The starting design is a 126-residue nanobody directed at the medium subunit of a propanediol/glycerol family dehydratase. All structures and outcomes described here are predictions from a structural model, and none has been verified by experiment.

Target sequence: MELTNELIEQITRLVVKELNKKAPIINKDDSDNKQYDSIFRDIQKSKRGMNRKEVVIGIGPAFGNVIKKTINDLEHVKVIKEIMAGIEEEGMLPRVIRVNKTSDVAFIGKEAANMSGSGVSIGIQSKGTAIIHQRDLYPLTNLELFPQAPLLTLDIYRQIGKNAARYAKGVQVKPIESKNDFTVRAKYQVKAALMHTRETEFVVTAKNSVDIGLI

Starting design: EVQLLESGGGEVQPGGSLRLSCAASGFTISDQAMSWYRQAPGKQREWVSTIGQFGGLLYAESVKGRFTISRDNAKNTLYLQMSSLRAEDTAVYYCAAQRPGLLGSYGENEEYYLYWGQGTLVTVKP

Predicted complex (target, then binder):
Amino acid sequence: MELTNELIEQITRLVVKELNKKAPIINKDDSDNKQYDSIFRDIQKSKRGMNRKEVVIGIGPAFGNVIKKTINDLEHVKVIKEIMAGIEEEGMLPRVIRVNKTSDVAFIGKEAANMSGSGVSIGIQSKGTAIIHQRDLYPLTNLELFPQAPLLTLDIYRQIGKNAARYAKGVQVKPIESKNDFTVRAKYQVKAALMHTRETEFVVTAKNSVDIGLI
Amino acid sequence: EVQLLESGGGEVQPGGSLRLSCAASGFTISDQAMSWYRQAPGKQREWVSTIGQFGGLLYAESVKGRFTISRDNAKNTLYLQMSSLRAEDTAVYYCAAQRPGLLGSYGENEEYYLYWGQGTLVTVKP
């Protein structure tokens, strides 16, 4: 007997719930968690950076607020610090913004690239899926894409920071080797969909990106 | 009360070396990006070097290869080791500390720094 029917029904209920959200839905649990568990604070409306050494990291709407860890349990604060350290190691300047208008990793990355003084960015979803992007690319393309979040380690996030800085400098970059592990993908497939759906609940299409800091 | 106090300035011959210090009190320098700036007479203040929140080192092109920024967390002190000094390095040197609570947002933009020292004069003889 397969557990597939219960899982399919759970996914279907969550998808139907998401599709029926034409009007705002207030989530009481999110309000309570946001008051006591936020690891970031909004500072100001994001503007295009002027420093050519800048590499902007765009985080998704739920990153570090409602969702605090990636799909493989890496703490969001540690992930961001590793990416920033990678950028710094290459002599570039990191900046972090929250992208509120979308939960899609490519559009998060494109928004961050538009804000980035170098024109190069990193986009990251709350589940950990990441992209290296550039202002001159179409939104649904990339310099590098890291779609299998369960395979991303802190060391890989640091390398993502280093590579983004290298693209920004215009030097030769060795793309991070992408491994495809079907058993890991299948194991996390449902959780990834649920985390993405959860983050999408916090998309506000009219809300500007904001610079963020620590609490 | 946050204070930054520079020292180590003085006169030096061309090609010489100096080490500037910036003693910090009222905060822990390892938690924030720190920068050196300089201002020559009649000129705008210019960025010299930054040590980032995670220890990354950045330098203006005019000083790269000649100056080294570092910090000693036990002494809560920022340093600028200057070598191969030139007449154009003559300036008052200032240290600056990143505004608390920023995540990134440092480097050469002065608005990212809240605390500034009084400066120390470096004169490179002609």

Numbering runs sequentially along each chain, without an antibody scheme, and all mutations are in the binder. The nanobody sits on the target through CDR2 and CDR3. In CDR2, the backbones of Q53, F54 and G56 hydrogen-bond to target E88, on a helix. Binder F54 lies along that helix against K81, M84, A85 and E88, while binder L58 rests on target G91 and L93.

In CDR3, L103 nestles among target F40, M84, V96, I212, G213 and L214. Binder G101 and S105 pair their backbones with those of target L214 and P94, respectively. Binder Y106 hydrogen-bonds to target E88 and lies against E88, L93 and P94.

## G52R and S105V

The G52R and S105V mutant is predicted to be a far worse binder than the running best, here the starting design. Binder G52 in CDR2 originally just grazes target E88, and S105 bonds to the backbone of target P94. The mutant cannot be placed reliably on the target, so its contacts are unknown and neither mutation can be singled out. Both are dropped.

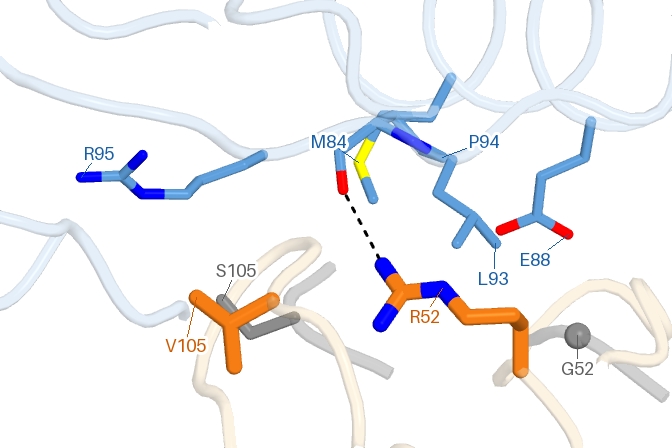
G52R and S105V near target M84, E88, L93, P94 and R95, with old side chains in gray, new ones in orange and target residues in blue. Each close-up shows one of several predicted models, with close polar atoms joined by dashes; the text follows the consensus of the predictions, so the two can differ.

## G52S

G52S is likely a large setback. Even this small side chain, introduced alone, leaves the binder without a dependable pose. Glycine has little contact with the target, so it probably matters for the room or backbone flexibility it gives the CDR2 turn around target E88. G52 stays.

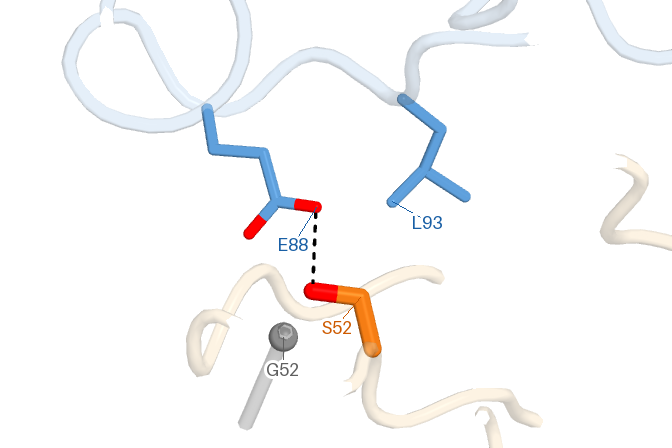
G52S beside target E88 and L93.

## F54E

Following F54E, the complex shows about the same predicted binding. Glutamate keeps the ring's contacts with target K81, M84, A85 and E88, retains the backbone bond to E88, and adds a salt bridge to K81. Elsewhere, CDR3 gains hydrogen bonds and loses some packing. The new polar contacts may roughly offset the lost hydrophobic surface. With no clear gain, F54 is retained.

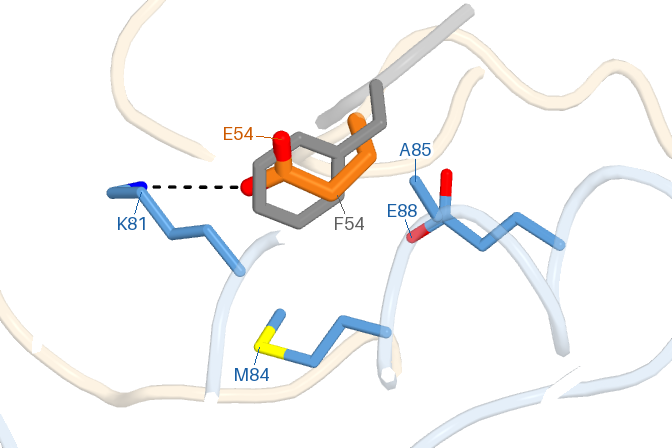
F54E against target K81, M84, A85 and E88.

## G52K and G101D

With G52K and G101D present, the binder's hold on the target is expected to loosen greatly. Before the change, G52 skims target E88 and G101 pairs with the backbone of target L214. Afterward, no trustworthy pose emerges. Given G52S, the lysine could be enough to explain this, and the aspartate's own effect is unknown. Neither is kept.

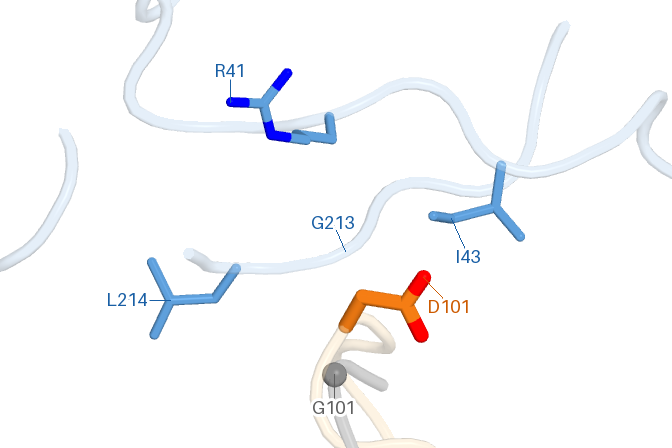
G101D near target R41, I43, G213 and L214.

## Q98P and N109D

Q98P and N109D on the binder move predicted binding up against the running best. Neither CDR3 position touches the target consistently, before or after, but the pose shifts. Binder L103 gains a backbone bond with target I212, and S105 now hydrogen-bonds to target E88 and rests against L93. Binder Y106 gives up its packing against target E88, L93 and P94.

The benefit appears indirect, perhaps through a change in loop shape, and cannot be assigned to either mutation alone. Both enter the new running best.

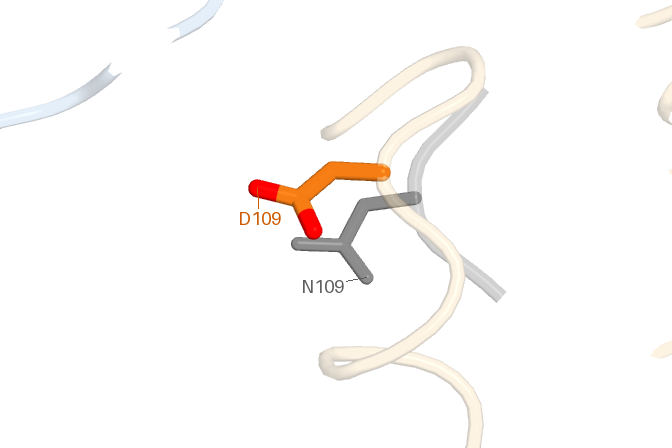
N109D, with no target residue close enough to be drawn.

## R99P

With R99P in place, the binder is predicted to underperform the running best. R99 in CDR3 leans on target I43, and proline makes no lasting contact in its place. Arginine's long aliphatic stem can pack against a hydrophobic side chain, so lost reach is a plausible cause, though proline may also distort the loop. R99 stays.

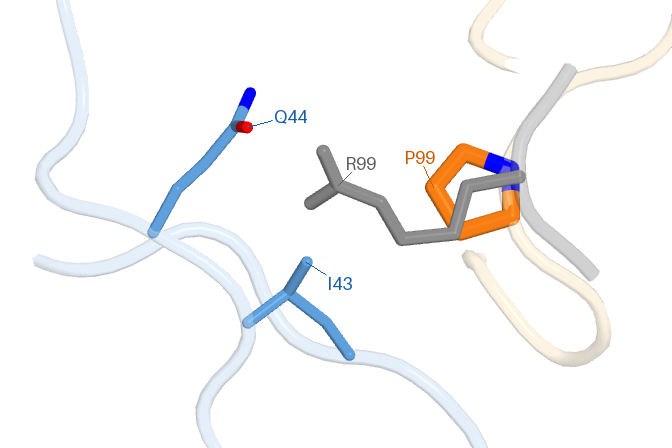
R99P near target I43 and Q44.

## G101F

The G101F mutant is modelled as a worse binder than the running best. The backbone bond to target L214 survives, and the ring finds no new partner, so the contacts do not explain the decline. This part of CDR3 may prefer a conformation that comes more easily to glycine. The mutation is discarded.

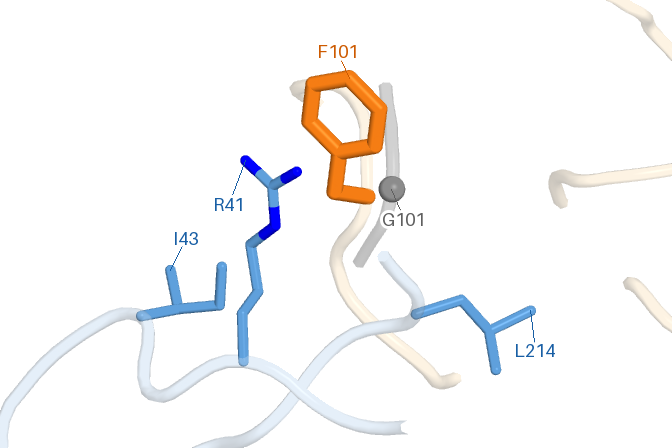
G101F near target R41, I43 and L214, with the old binder laid onto the new pose.

## Y106Q

Y106Q is likely a setback. In the running best, Y106 lies against target R95. Glutamine keeps that contact, hydrogen-bonds to R95 and bonds through its backbone to target N51, while binder Y112 gains a bond to target D211. However, binder S105 loses its bond to target E88 and its contact with L93.

Added hydrogen bonds must compete with water, and here they may not repay the loss of the ring and the S105 contacts. The running best is unchanged.

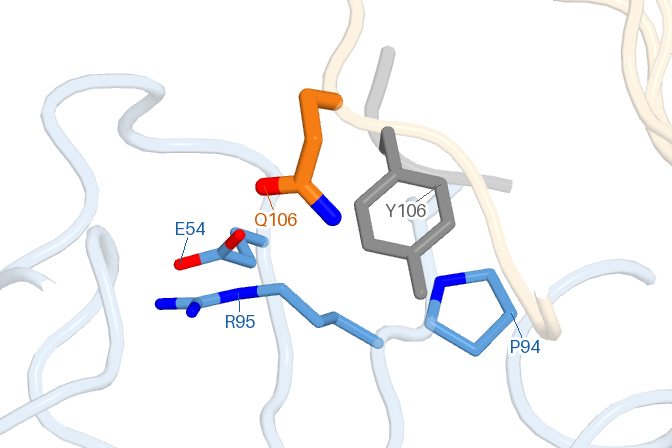
Y106Q near target E54, P94 and R95, with the old binder laid onto the new pose.

## R99K and S105R

Following R99K and S105R, the modelled complex shows impaired binding. Lysine at 99 loses the contact with target I43, as proline does, so positive charge alone does not preserve it. Arginine at 105 keeps the backbone bond to target P94 but gives up serine's contacts with E88 and L93. It forms a salt bridge with target E54 and presses against target R95, a like charge. Binder Y106 picks up a bond to target E88.

Either the lost contacts or the repulsion could outweigh the gains. Both mutations are dropped.

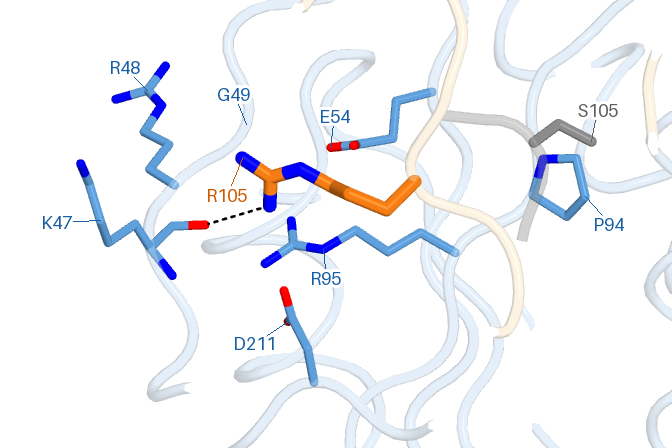
S105R near target K47, E54, P94, R95 and D211, with the old binder laid onto the new pose.

## G52K and S105K

Once G52K and S105K are present, the binder's hold is predicted to loosen sharply. G52 originally brushes target E88, while S105 engages target E88, L93 and P94. The mutant has no reliable placement, like every mutant that replaces G52. That points to the lost glycine, although K105 may contribute. Neither mutation goes forward.

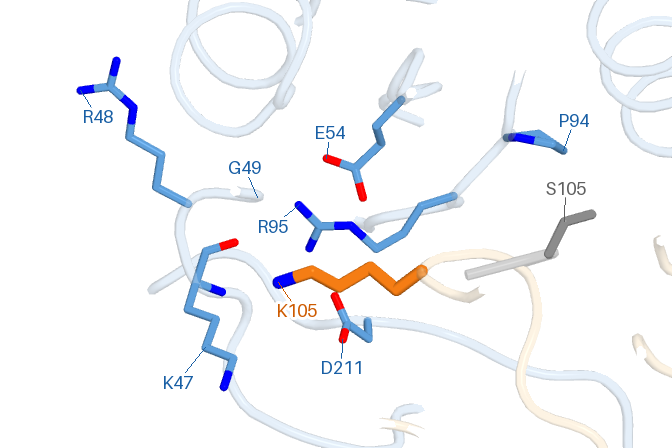
S105K near target K47, E54, P94, R95 and D211, with the mutant laid onto the earlier design's pose.

## Y106F

Y106F on the binder sends predicted binding far above the running best. Only a hydroxyl is removed, and the ring still lies against target R95. Around it, binder S105 shifts its packing from target L93 to P94, and binder Y112 also comes to rest on R95.

Phenylalanine fares better than tyrosine here, and tyrosine better than glutamine, which suggests that this site prefers a nonpolar ring. Removing the hydroxyl may let the loop settle more closely on the target strand. Y106F joins the running best.

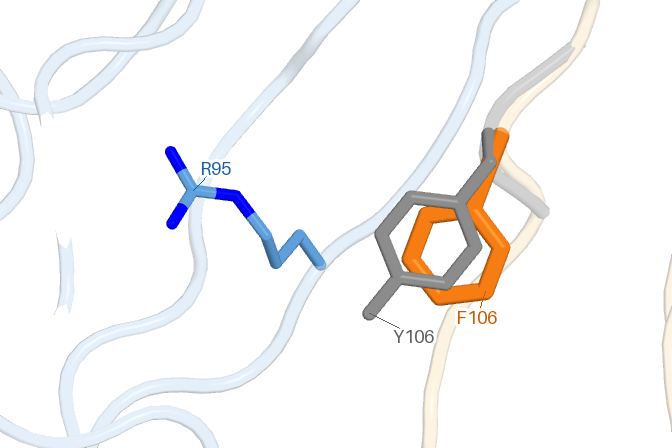
Y106F beside target R95.

## L103V

With L103V in place, the binder is expected to underperform the running best. Valine keeps the backbone bond with target I212 and still touches M84, V96, I212, G213 and L214, but it no longer reaches target F40. The shorter side chain probably leaves this hydrophobic pocket underfilled. L103 stays.

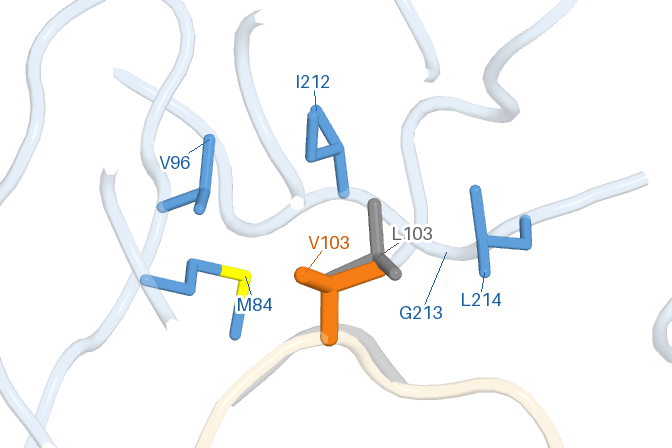
L103V among target M84, V96, I212, G213 and L214, with the old binder laid onto the new pose.

## T28S and L58Y

The T28S and L58Y mutant is predicted to be a better binder than the running best. Position 28 in CDR1 has no persistent target contact with either side chain. In CDR2, L58 by now touches only target L93, whereas tyrosine spans G91, M92 and L93 and hydrogen-bonds to the M92 backbone. Binder Y112 also gains a hydrogen bond to target R95.

The contacts suggest that tyrosine suits this target loop, although no mutant separates its effect from that of T28S. Both are carried forward.

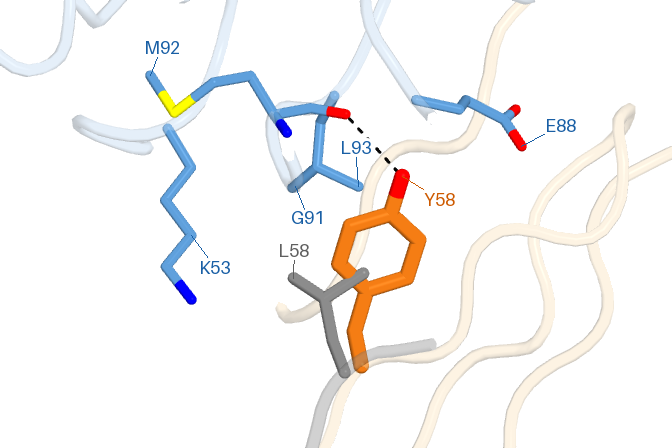
L58Y near target K53, E88, G91, M92 and L93.

## F54Y and E108L

F54Y with E108L is likely a large setback. Tyrosine at 54 makes the same helix contacts as phenylalanine. In CDR3, E108 has only a glancing contact with target N51, while leucine settles on target L93. Binder S105 loses its bond to target E88 and its packing against P94, and Y112 loses its bond to target R95.

Leucine may pull CDR3 out of position, but a cost from the new hydroxyl at 54 cannot be excluded. Both mutations are discarded.

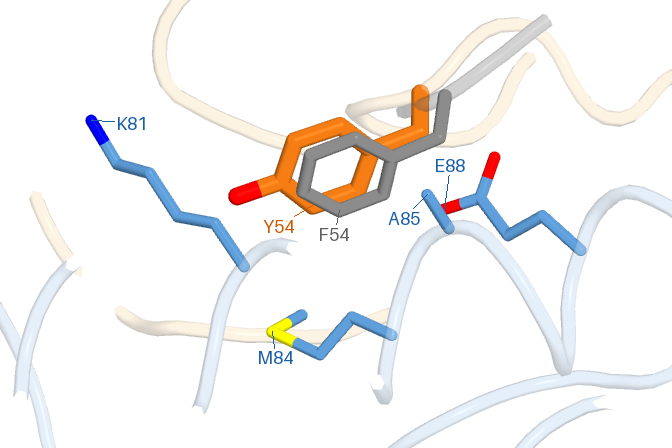
F54Y against target K81, M84, A85 and E88.

## Y58H and S105G

Following Y58H and S105G, the complex shows greatly impaired predicted binding. Histidine still covers target G91, M92 and L93 but lacks the bond to the M92 backbone. Glycine keeps the backbone pairing with target P94, yet loses serine's packing there and its bond to E88. Binder F106 also leaves target R95, and binder K64 comes near the like-charged target K53.

Both loops lose contacts, so the cost may be shared between the mutations. Neither is kept.

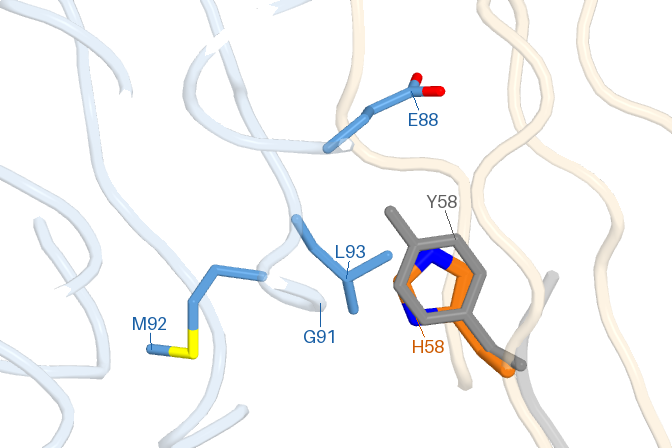
Y58H near target E88, G91, M92 and L93.

## G56H and Y58S

With G56H and Y58S present, the binder's hold is expected to loosen. Histidine at 56 keeps the backbone bond to target E88, adds a bond to that residue's backbone, and lies against E88 and G91. Serine at 58 loses all of tyrosine's contacts with target G91, M92 and L93. That loss plausibly outweighs anything histidine adds, though G56H is not tested alone. The running best stands.

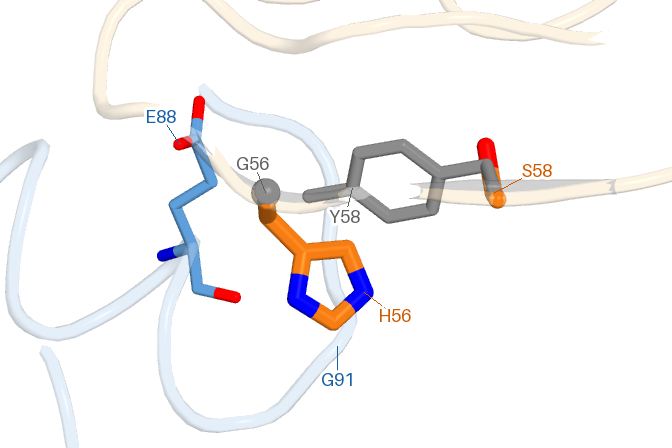
G56H and Y58S near target E88 and G91, with the old binder laid onto the new pose.

## The final design

The best design overall carries T28S, L58Y, Q98P, Y106F and N109D. It is predicted to bind far better than the starting design, and its interface is modelled with confidence.

Final design: EVQLLESGGGEVQPGGSLRLSCAASGFSISDQAMSWYRQAPGKQREWVSTIGQFGGLYYAESVKGRFTISRDNAKNTLYLQMSSLRAEDTAVYYCAAPRPGLLGSFGEDEEYYLYWGQGTLVTVKP

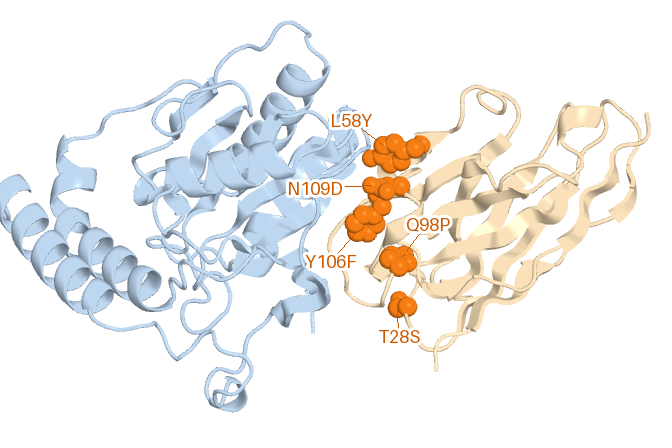
The whole final complex, with the target in pale blue, the binder in pale orange and side chains that differ from the start as orange spheres.

## What this target wants

In CDR2, the predictions favor a turn whose backbone, from 53 to 56, hydrogen-bonds to target E88, supported by glycine at 52. Binder position 54 covers the helix about equally well with phenylalanine or glutamate. At 58, the favored design has a tyrosine that spans target G91 to L93 and reaches the M92 backbone.

In CDR3, they favor leucine at 103, long enough to reach target F40, and phenylalanine at 106, which joins binder Y112 against target R95. Arginine at 99 rests on target I43, glycine at 101 pairs with target L214, and a small, polar serine at 105 links target E88 and P94. Binder P98 and D109 help as a pair, apparently indirectly, even though D109 ends up near the like-charged target E54.

The predictions argue most strongly against replacing binder G52. They also disfavor proline at 99, a bulky ring at 101, a shorter side chain at 103 and polar groups at 106. Changes at 105, smaller residues at 58, and F54Y with E108L fare poorly too, but only as tested in pairs. Extra hydrogen bonds or salt bridges are no guarantee of better predicted binding when they come at the expense of existing packing.